# Side chains at the interface of a minibinder with phosphopantetheine adenylyltransferase

The starting design was an 89-residue minibinder that sat against phosphopantetheine adenylyltransferase from *Alkalibacterium*, mainly through its fourth and fifth helices.

Target sequence: MKRALFAGSFDPLTYGHLDIIERASKLTDELIIVVSASTKKTYLFTDQERLEMINNSLKDRGIVNCQAIVYDGLTVEVARNYDVDILIRAIRSVKDFEYERDIANLNAIQDEKIETLCFFSEPKYQHISSTMVKEIAYYGGNVGQLIPPYVEKNLKKAMKQGDV

Starting binder sequence: GDAIAELLIEYAEALDFPDEDDRERVIELVREWAEGGDPDEVLAFVLRYAPDPESARYITHAFFMAQDDDREFDGEQLLRGLIDVASSQ

Co-folded model of the target and the binder:
Amino acid sequence: MKRALFAGSFDPLTYGHLDIIERASKLTDELIIVVSASTKKTYLFTDQERLEMINNSLKDRGIVNCQAIVYDGLTVEVARNYDVDILIRAIRSVKDFEYERDIANLNAIQDEKIETLCFFSEPKYQHISSTMVKEIAYYGGNVGQLIPPYVEKNLKKAMKQGDV
Amino acid sequence: GDAIAELLIEYAEALDFPDEDDRERVIELVREWAEGGDPDEVLAFVLRYAPDPESARYITHAFFMAQDDDREFDGEQLLRGLIDVASSQ
Repeated sequence: MKRALFAGSFDPLTYGHLDIIERASKLTDELIIVVSASTKKTYLFTDQERLEMINNSLKDRGIVNCQAIVYDGLTVEVARNYDVDILIRAIRSVKDFEYERDIANLNAIQDEKIETLCFFSEPKYQHISSTMVKEIAYYGGNVGQLIPPYVEKNLKKAMKQGDV
Repeated sequence: GDAIAELLIEYAEALDFPDEDDRERVIELVREWAEGGDPDEVLAFVLRYAPDPESARYITHAFFMAQDDDREFDGEQLLRGLIDVASSQ
């Protein structure tokens, strides 16, 4: 059984993330999506809200071989705990390649059985980030092409409460 | 920000400093940086004690990723990995 892992903050989940999740899920028996636990960093959404947005979007896409979890710790620890062989990463630029090469090398030093697979982001997703989405939404802009519908609903709700 | 500062302090605690006064100075600089100080000064000082060229590159990349809101998680993960490696040796 080949298991892969895709870790991130997902604050919130975007179509850029979902593209990678969907593509990785087709190549593996199971994909573990690791939501970074809240530590000292302030996220717009709680751990449970981010988990729920991922789970809803997986259901909407009909992706059935993915499990989302909240974890506070090293990615390699999750990989060991879930018997994961493959770490999934995305590359949007030359700078991303340099970063991802170093991340992959360090992870391999920590656990030699782990392999990193890097996906090139599709051009239409290369400029989508959670930060950009939050900024557009804060100013009342349309984010419907950037994030799944359930995520959009929660983001609009969060922006209304923050504006009060 | 604050999460990266704490990780850099933890990394400094895991590294082998020939002079403990230098360790204390690195930690002080990181705290000053966290309060609005110059990040280049912290980076320059930490890189002096990196155990090898790869670790220096990893520290540099983690530091820059941490200042990018969309890559801060990756920067944190890289630093946590460095701490784990340093503690295991």

Binder helix 4 lay along the target helix bearing Tyr99, Asp102, Ile103 and Leu106. Helix 5 shared that surface and also reached the target segments around Gly8, Leu74 and Thr131. All structures were computer models, and the effects on binding were predicted from them, not measured. Each variant was compared with the parent sequence, the best design up to that point.

## Helices 4 and 5 along the target's helical face

The first variant had tyrosine in place of Arg71 and arginine in place of Gly81. Arg71 had formed salt bridges with target Asp96 and Glu100 and rested on Tyr99, close to the target's own Arg89 and Arg92. Gly81 had grazed target Leu74, Leu106 and Gln110. Predicted affinity fell sharply, and no reliable binding pose emerged. Lost charge pairing or crowding at position 81 could have been responsible.

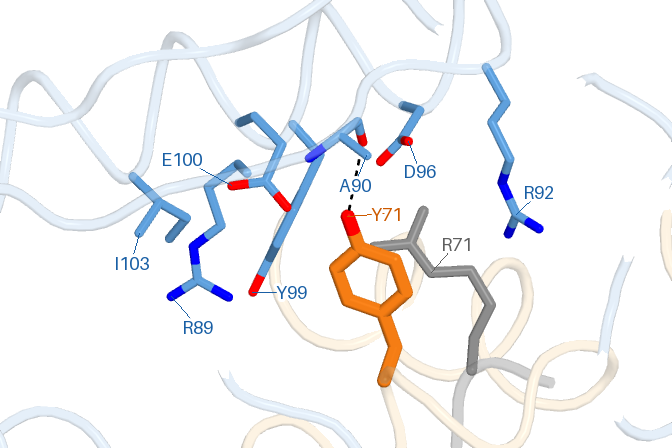
Tyrosine in place of Arg71, with the old side chain gray, the new one orange, and target residues including Asp96, Tyr99 and Glu100 blue. The close-ups each come from a single predicted structure, whose polar contacts are dashed; a bond that most other predictions lack is treated as absent in the text.

Next came asparagine in place of Tyr58, which had leaned on target Asp102 and Leu106, and lysine in place of Arg80, which had lain against target Leu74. This variant was a much poorer predicted binder and could not be placed with confidence. Both changes preserved charge, suggesting that side-chain size or shape mattered at one or both sites.

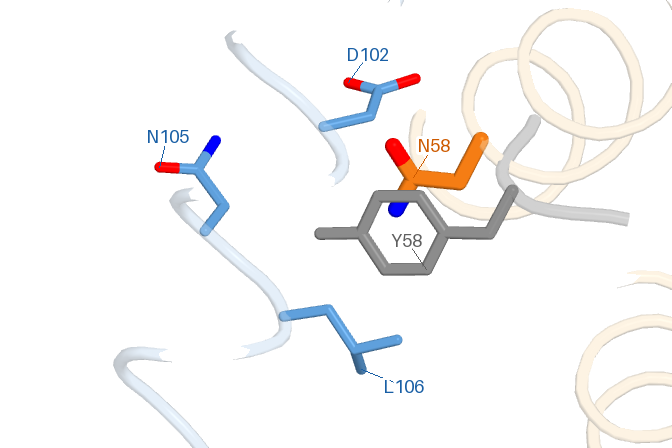
Asparagine in place of Tyr58, overlaid on the parent pose beside target Asp102, Asn105 and Leu106.

Glutamate in place of Met65 was paired with lysine in place of Leu82. The methionine had covered target Tyr99 and Ile103, and the leucine had met target Leu106. Computed binding went down steeply, leaving no dependable pose. Charged groups are costly to strip of water and probably suited this nonpolar patch poorly, though the two changes were not separated.

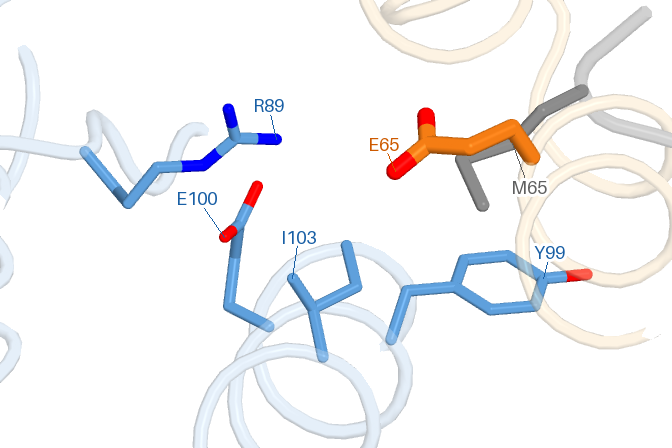
Glutamate in place of Met65, near target Tyr99, Glu100 and Ile103.

A single change, asparagine in place of Arg71, revisited the residue that had engaged target Asp96, Tyr99 and Glu100. It was predicted to be severely damaging, and the binder's placement became uncertain. Like tyrosine, asparagine is neutral, so both results were consistent with a need for a long, positive side chain that could reach the target's carboxylates.

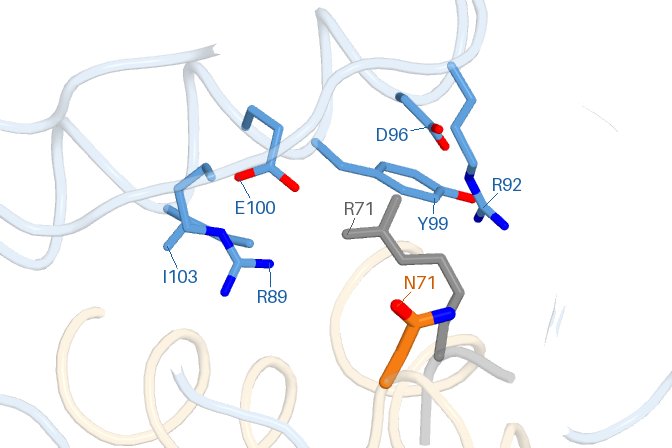
Asparagine in place of Arg71, among target Arg89, Arg92, Asp96, Tyr99 and Glu100.

## Contacts around target Leu74 and Ser36

Glutamine in place of Arg80 altered only the residue lying against target Leu74. The variant was predicted to bind far worse and yielded no trustworthy pose. Arginine's reach or its flat, charged tip may have been needed, although the leucine contact alone did not explain so large a loss.

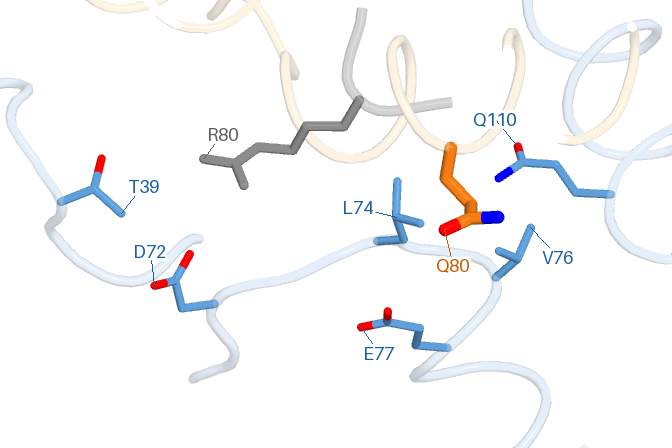
Glutamine in place of Arg80, overlaid on the parent pose near target Asp72, Leu74 and Glu77.

Histidine in place of Phe73 exchanged a ring that had nestled against target Ala7, Gly8 and Ser36. Predicted affinity stayed about level, and the parent sequence was kept. The histidine rested on target Ser36 and hydrogen-bonded to it, perhaps offsetting the lost packing.

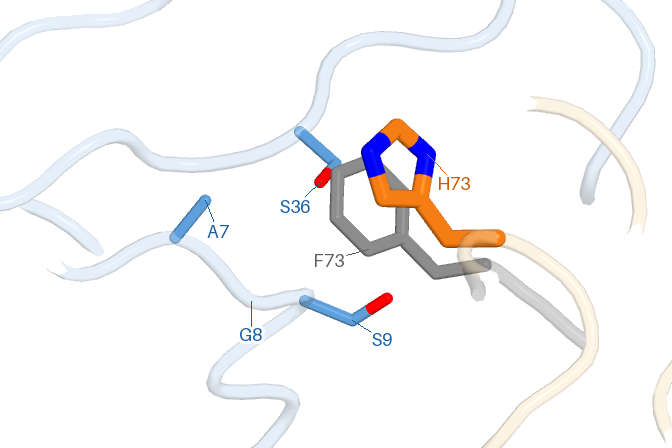
Histidine in place of Phe73, beside target Ala7, Gly8, Ser9 and Ser36.

## The target helix from Lys95 to Leu106 and its surroundings

Another variant carried glutamate in place of Phe64, which had only brushed target Tyr99, and alanine in place of Leu82, the neighbour of target Leu106. Computed binding went up, and both changes entered the parent sequence. Glu64 formed a salt bridge with target Lys95 and a hydrogen bond with Tyr99, while Ala82 kept only faint contact with target Leu106. The new polar interactions offered a plausible explanation, but neither change was tested alone.

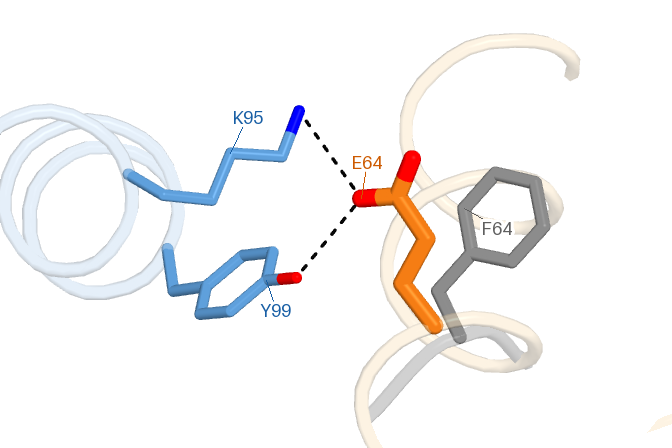
Glutamate in place of Phe64, with target Lys95 and Tyr99.

Leucine in place of Phe73 was combined with isoleucine in place of Leu78. The ring had met target Ala7, Gly8 and Ser36, and Leu78 had sat against target Asp102, Ile103 and Leu106. The pair was predicted to be tolerated, with no clear gain, and was not retained. Leu73 lay against target Lys41, Ile78 kept target Ile103 and Leu106, and binder Gln77 lost a hydrogen bond to target Thr75. Similar nonpolar side chains apparently preserved enough packing.

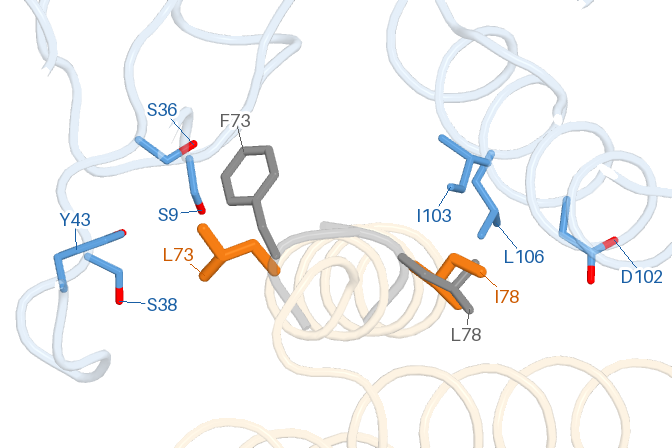
Leucine in place of Phe73 and isoleucine in place of Leu78, with target Ser36, Tyr43, Ile103 and Leu106.

Lysine in place of Arg57 came with histidine in place of Gln77. Arg57 had made a salt bridge with target Asp102, while Gln77 had hydrogen-bonded to the target backbone at Gly73 and Thr75 and to the threonine's side chain. Predicted affinity dropped markedly, and no convincing pose was found. Histidine may have been unable to reproduce glutamine's bonding geometry, or lysine that of arginine.

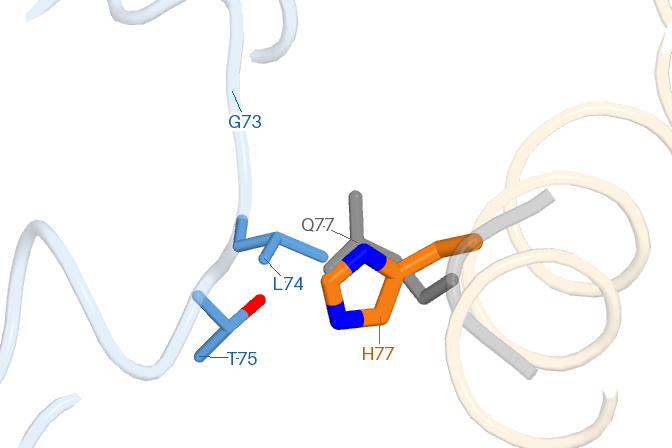
Histidine in place of Gln77, overlaid on the parent pose beside target Gly73, Leu74 and Thr75.

The next variant had aspartate in place of His61 and threonine in place of Ala82. His61 had lain on target Glu98 and Tyr99 and hydrogen-bonded to Asp102, and Ala82 had skimmed target Leu106. The result was a far poorer predicted binder. Asp61 still touched target Tyr99 but brought negative charge close to Asp102, while Thr82 scarcely reached target Leu106. Elsewhere, binder Glu6 and Met65 regained contact with target Lys40 and Ile103, respectively, and binder Phe73 left target Gly8. Repulsion where a hydrogen bond had been was a likely contributor.

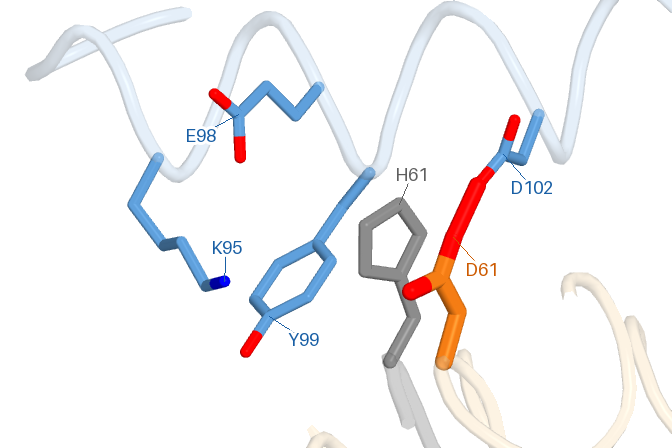
Aspartate in place of His61, near target Lys95, Glu98, Tyr99 and Asp102.

Tryptophan in place of Asp74 was tested with valine in place of Ala82. Asp74 had paired with target Arg89, close to the like charge of target Glu100, and Ala82 had lightly touched target Leu106. Computed binding went down heavily, and the pose was unresolved. A lost salt bridge or added bulk could have accounted for this.

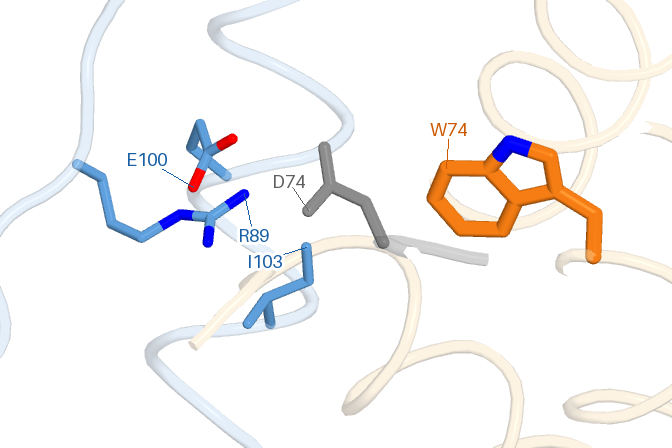
Tryptophan in place of Asp74, overlaid on the parent pose near target Arg89, Glu100 and Ile103.

Histidine in place of Arg57 and phenylalanine in place of His61 changed the residues that had held target Asp102 by a salt bridge and a hydrogen bond. Together they were predicted to be strongly damaging. His57 hydrogen-bonded to that aspartate, Phe61 pressed against target Glu98, Tyr99 and Asp102, and binder Arg71 came away from target Tyr99. Ring packing seemed a poor substitute for fuller polar pairing with the carboxylate.

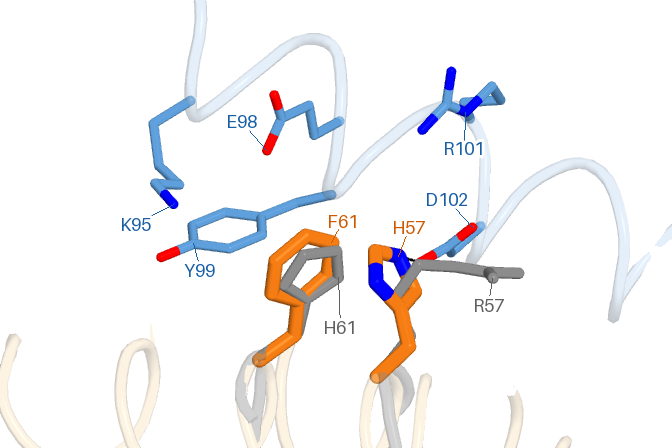
Histidine in place of Arg57 and phenylalanine in place of His61, with target Glu98, Tyr99, Arg101 and Asp102.

## The interface rim and the target loops

Aspartate in place of Glu6 accompanied alanine in place of Asp84. In this parent sequence, Glu6 on helix 1 had no persistent target partner, and Asp84 had just reached target Gln110. Predicted affinity rose, and both changes were carried forward. Asp6 also lacked a stable partner, and Ala84 only grazed target Leu74 and Gln110, so the contacts did not explain the gain.

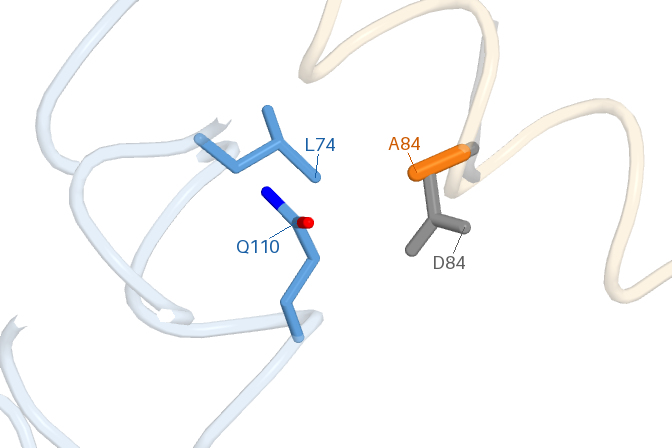
Alanine in place of Asp84, near target Leu74 and Gln110.

Tyrosine was then introduced in place of both Phe73, which had rested on target Ala7, Gly8 and Ser36, and Gly81, which had skirted target Leu74, Leu106 and Gln110. This variant was predicted to bind much worse. Tyr73 hydrogen-bonded to the backbone of target Gly73, and Tyr81 met target Leu106, which binder Tyr58 no longer covered. Binder Asp70 lost hydrogen bonds to target Ser129 and the Thr131 backbone, while binder Asp68 paired with target Arg92 and the backbone of binder Asp69 bonded to target Ser9 and Thr131. Such scattered effects suggested that the added bulk had shifted the binder.

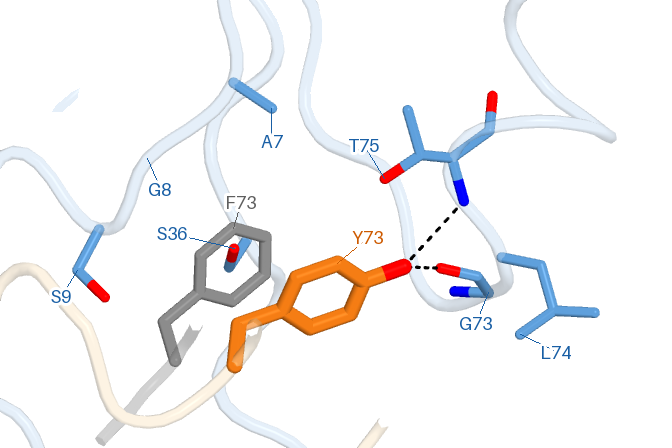
Tyrosine in place of Phe73, among target Ala7, Gly8, Ser36 and Gly73.

Glutamate in place of Phe45 changed a helix 3 residue with no sustained target contact. It was predicted to be advantageous and joined the parent sequence. Glu45 made no lasting contact either, although binder Asp6 gained a salt bridge with target Lys40. The effect was presumably indirect, and its cause remained unclear.

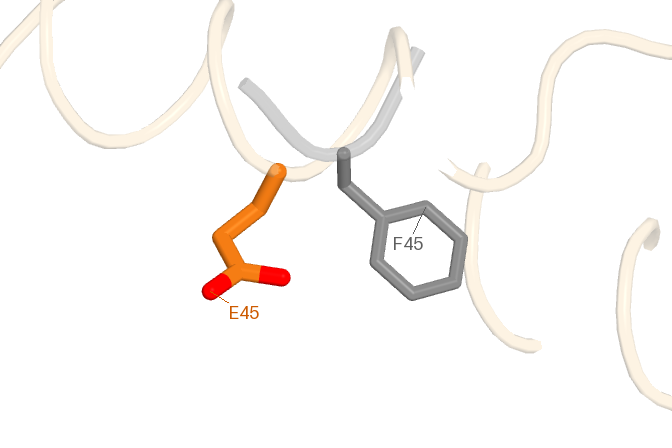
Glutamate in place of Phe45, with no target residue near enough to be drawn.

Asparagine in place of Asp6, the partner of target Lys40, was combined with arginine in place of Phe73, which still lay on target Ala7, Gly8 and Ser36. Computed binding was essentially unchanged, and the parent sequence stood. Asn6 had no stable partner, whereas Arg73 formed a salt bridge with target Asp72 and both touched and hydrogen-bonded to target Tyr43. Binder Arg71 gained a salt bridge with target Glu100 and lay near target Arg89 instead of Arg92, while binder Glu72 and Leu78 lost packing against target Lys41 and Asp102, respectively. Gains and losses may have cancelled.

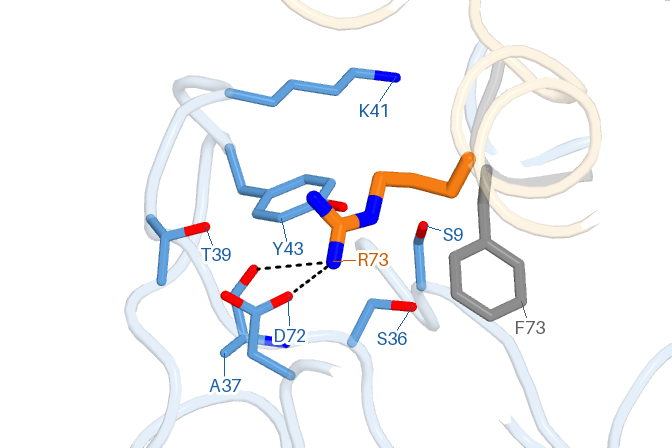
Arginine in place of Phe73, near target Ser36, Lys41, Tyr43 and Asp72.

## The interface as a whole

The best design had aspartate in place of Glu6, glutamate in place of Phe45 and Phe64, and alanine in place of Leu82 and Asp84. It was a far better predicted binder than the starting design, and its interface was modelled with confidence.

Best binder sequence: GDAIADLLIEYAEALDFPDEDDRERVIELVREWAEGGDPDEVLAEVLRYAPDPESARYITHAFEMAQDDDREFDGEQLLRGAIAVASSQ

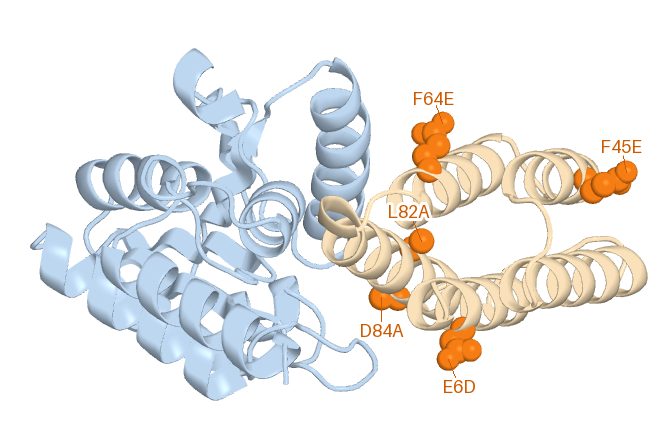
The whole final complex, with the target pale blue, the binder pale orange and the side chains that differ from the start as orange spheres.

On binder helix 4, the predictions favored Arg57 and His61 as polar partners for target Asp102, Tyr58 and Met65 as cover for target Leu106 and Tyr99, and Glu64 facing target Lys95. On helix 5, the clearest preferences, each supported by a single change, were for Arg71 and Arg80, which in the best design paired with target Asp96 and Asp72. The favored interface also kept Asp74 opposite target Arg89, hydrogen bonds from Asp70 and Gln77, and a nonpolar side chain at position 78.

Binder position 73 was more permissive, accepting histidine alone and leucine or arginine alongside another change. Small residues at positions 81, 82 and 84 were part of the favored sequence, as was glutamate at position 45, outside the contact surface. The predictions argued against shorter, neutral replacements for Arg71 and Arg80. With less certainty, because those changes came in pairs, they also disfavored bulk at positions 74 and 81, an acid beside target Asp102, and new charges against the nonpolar patch around target Ile103 and Leu106.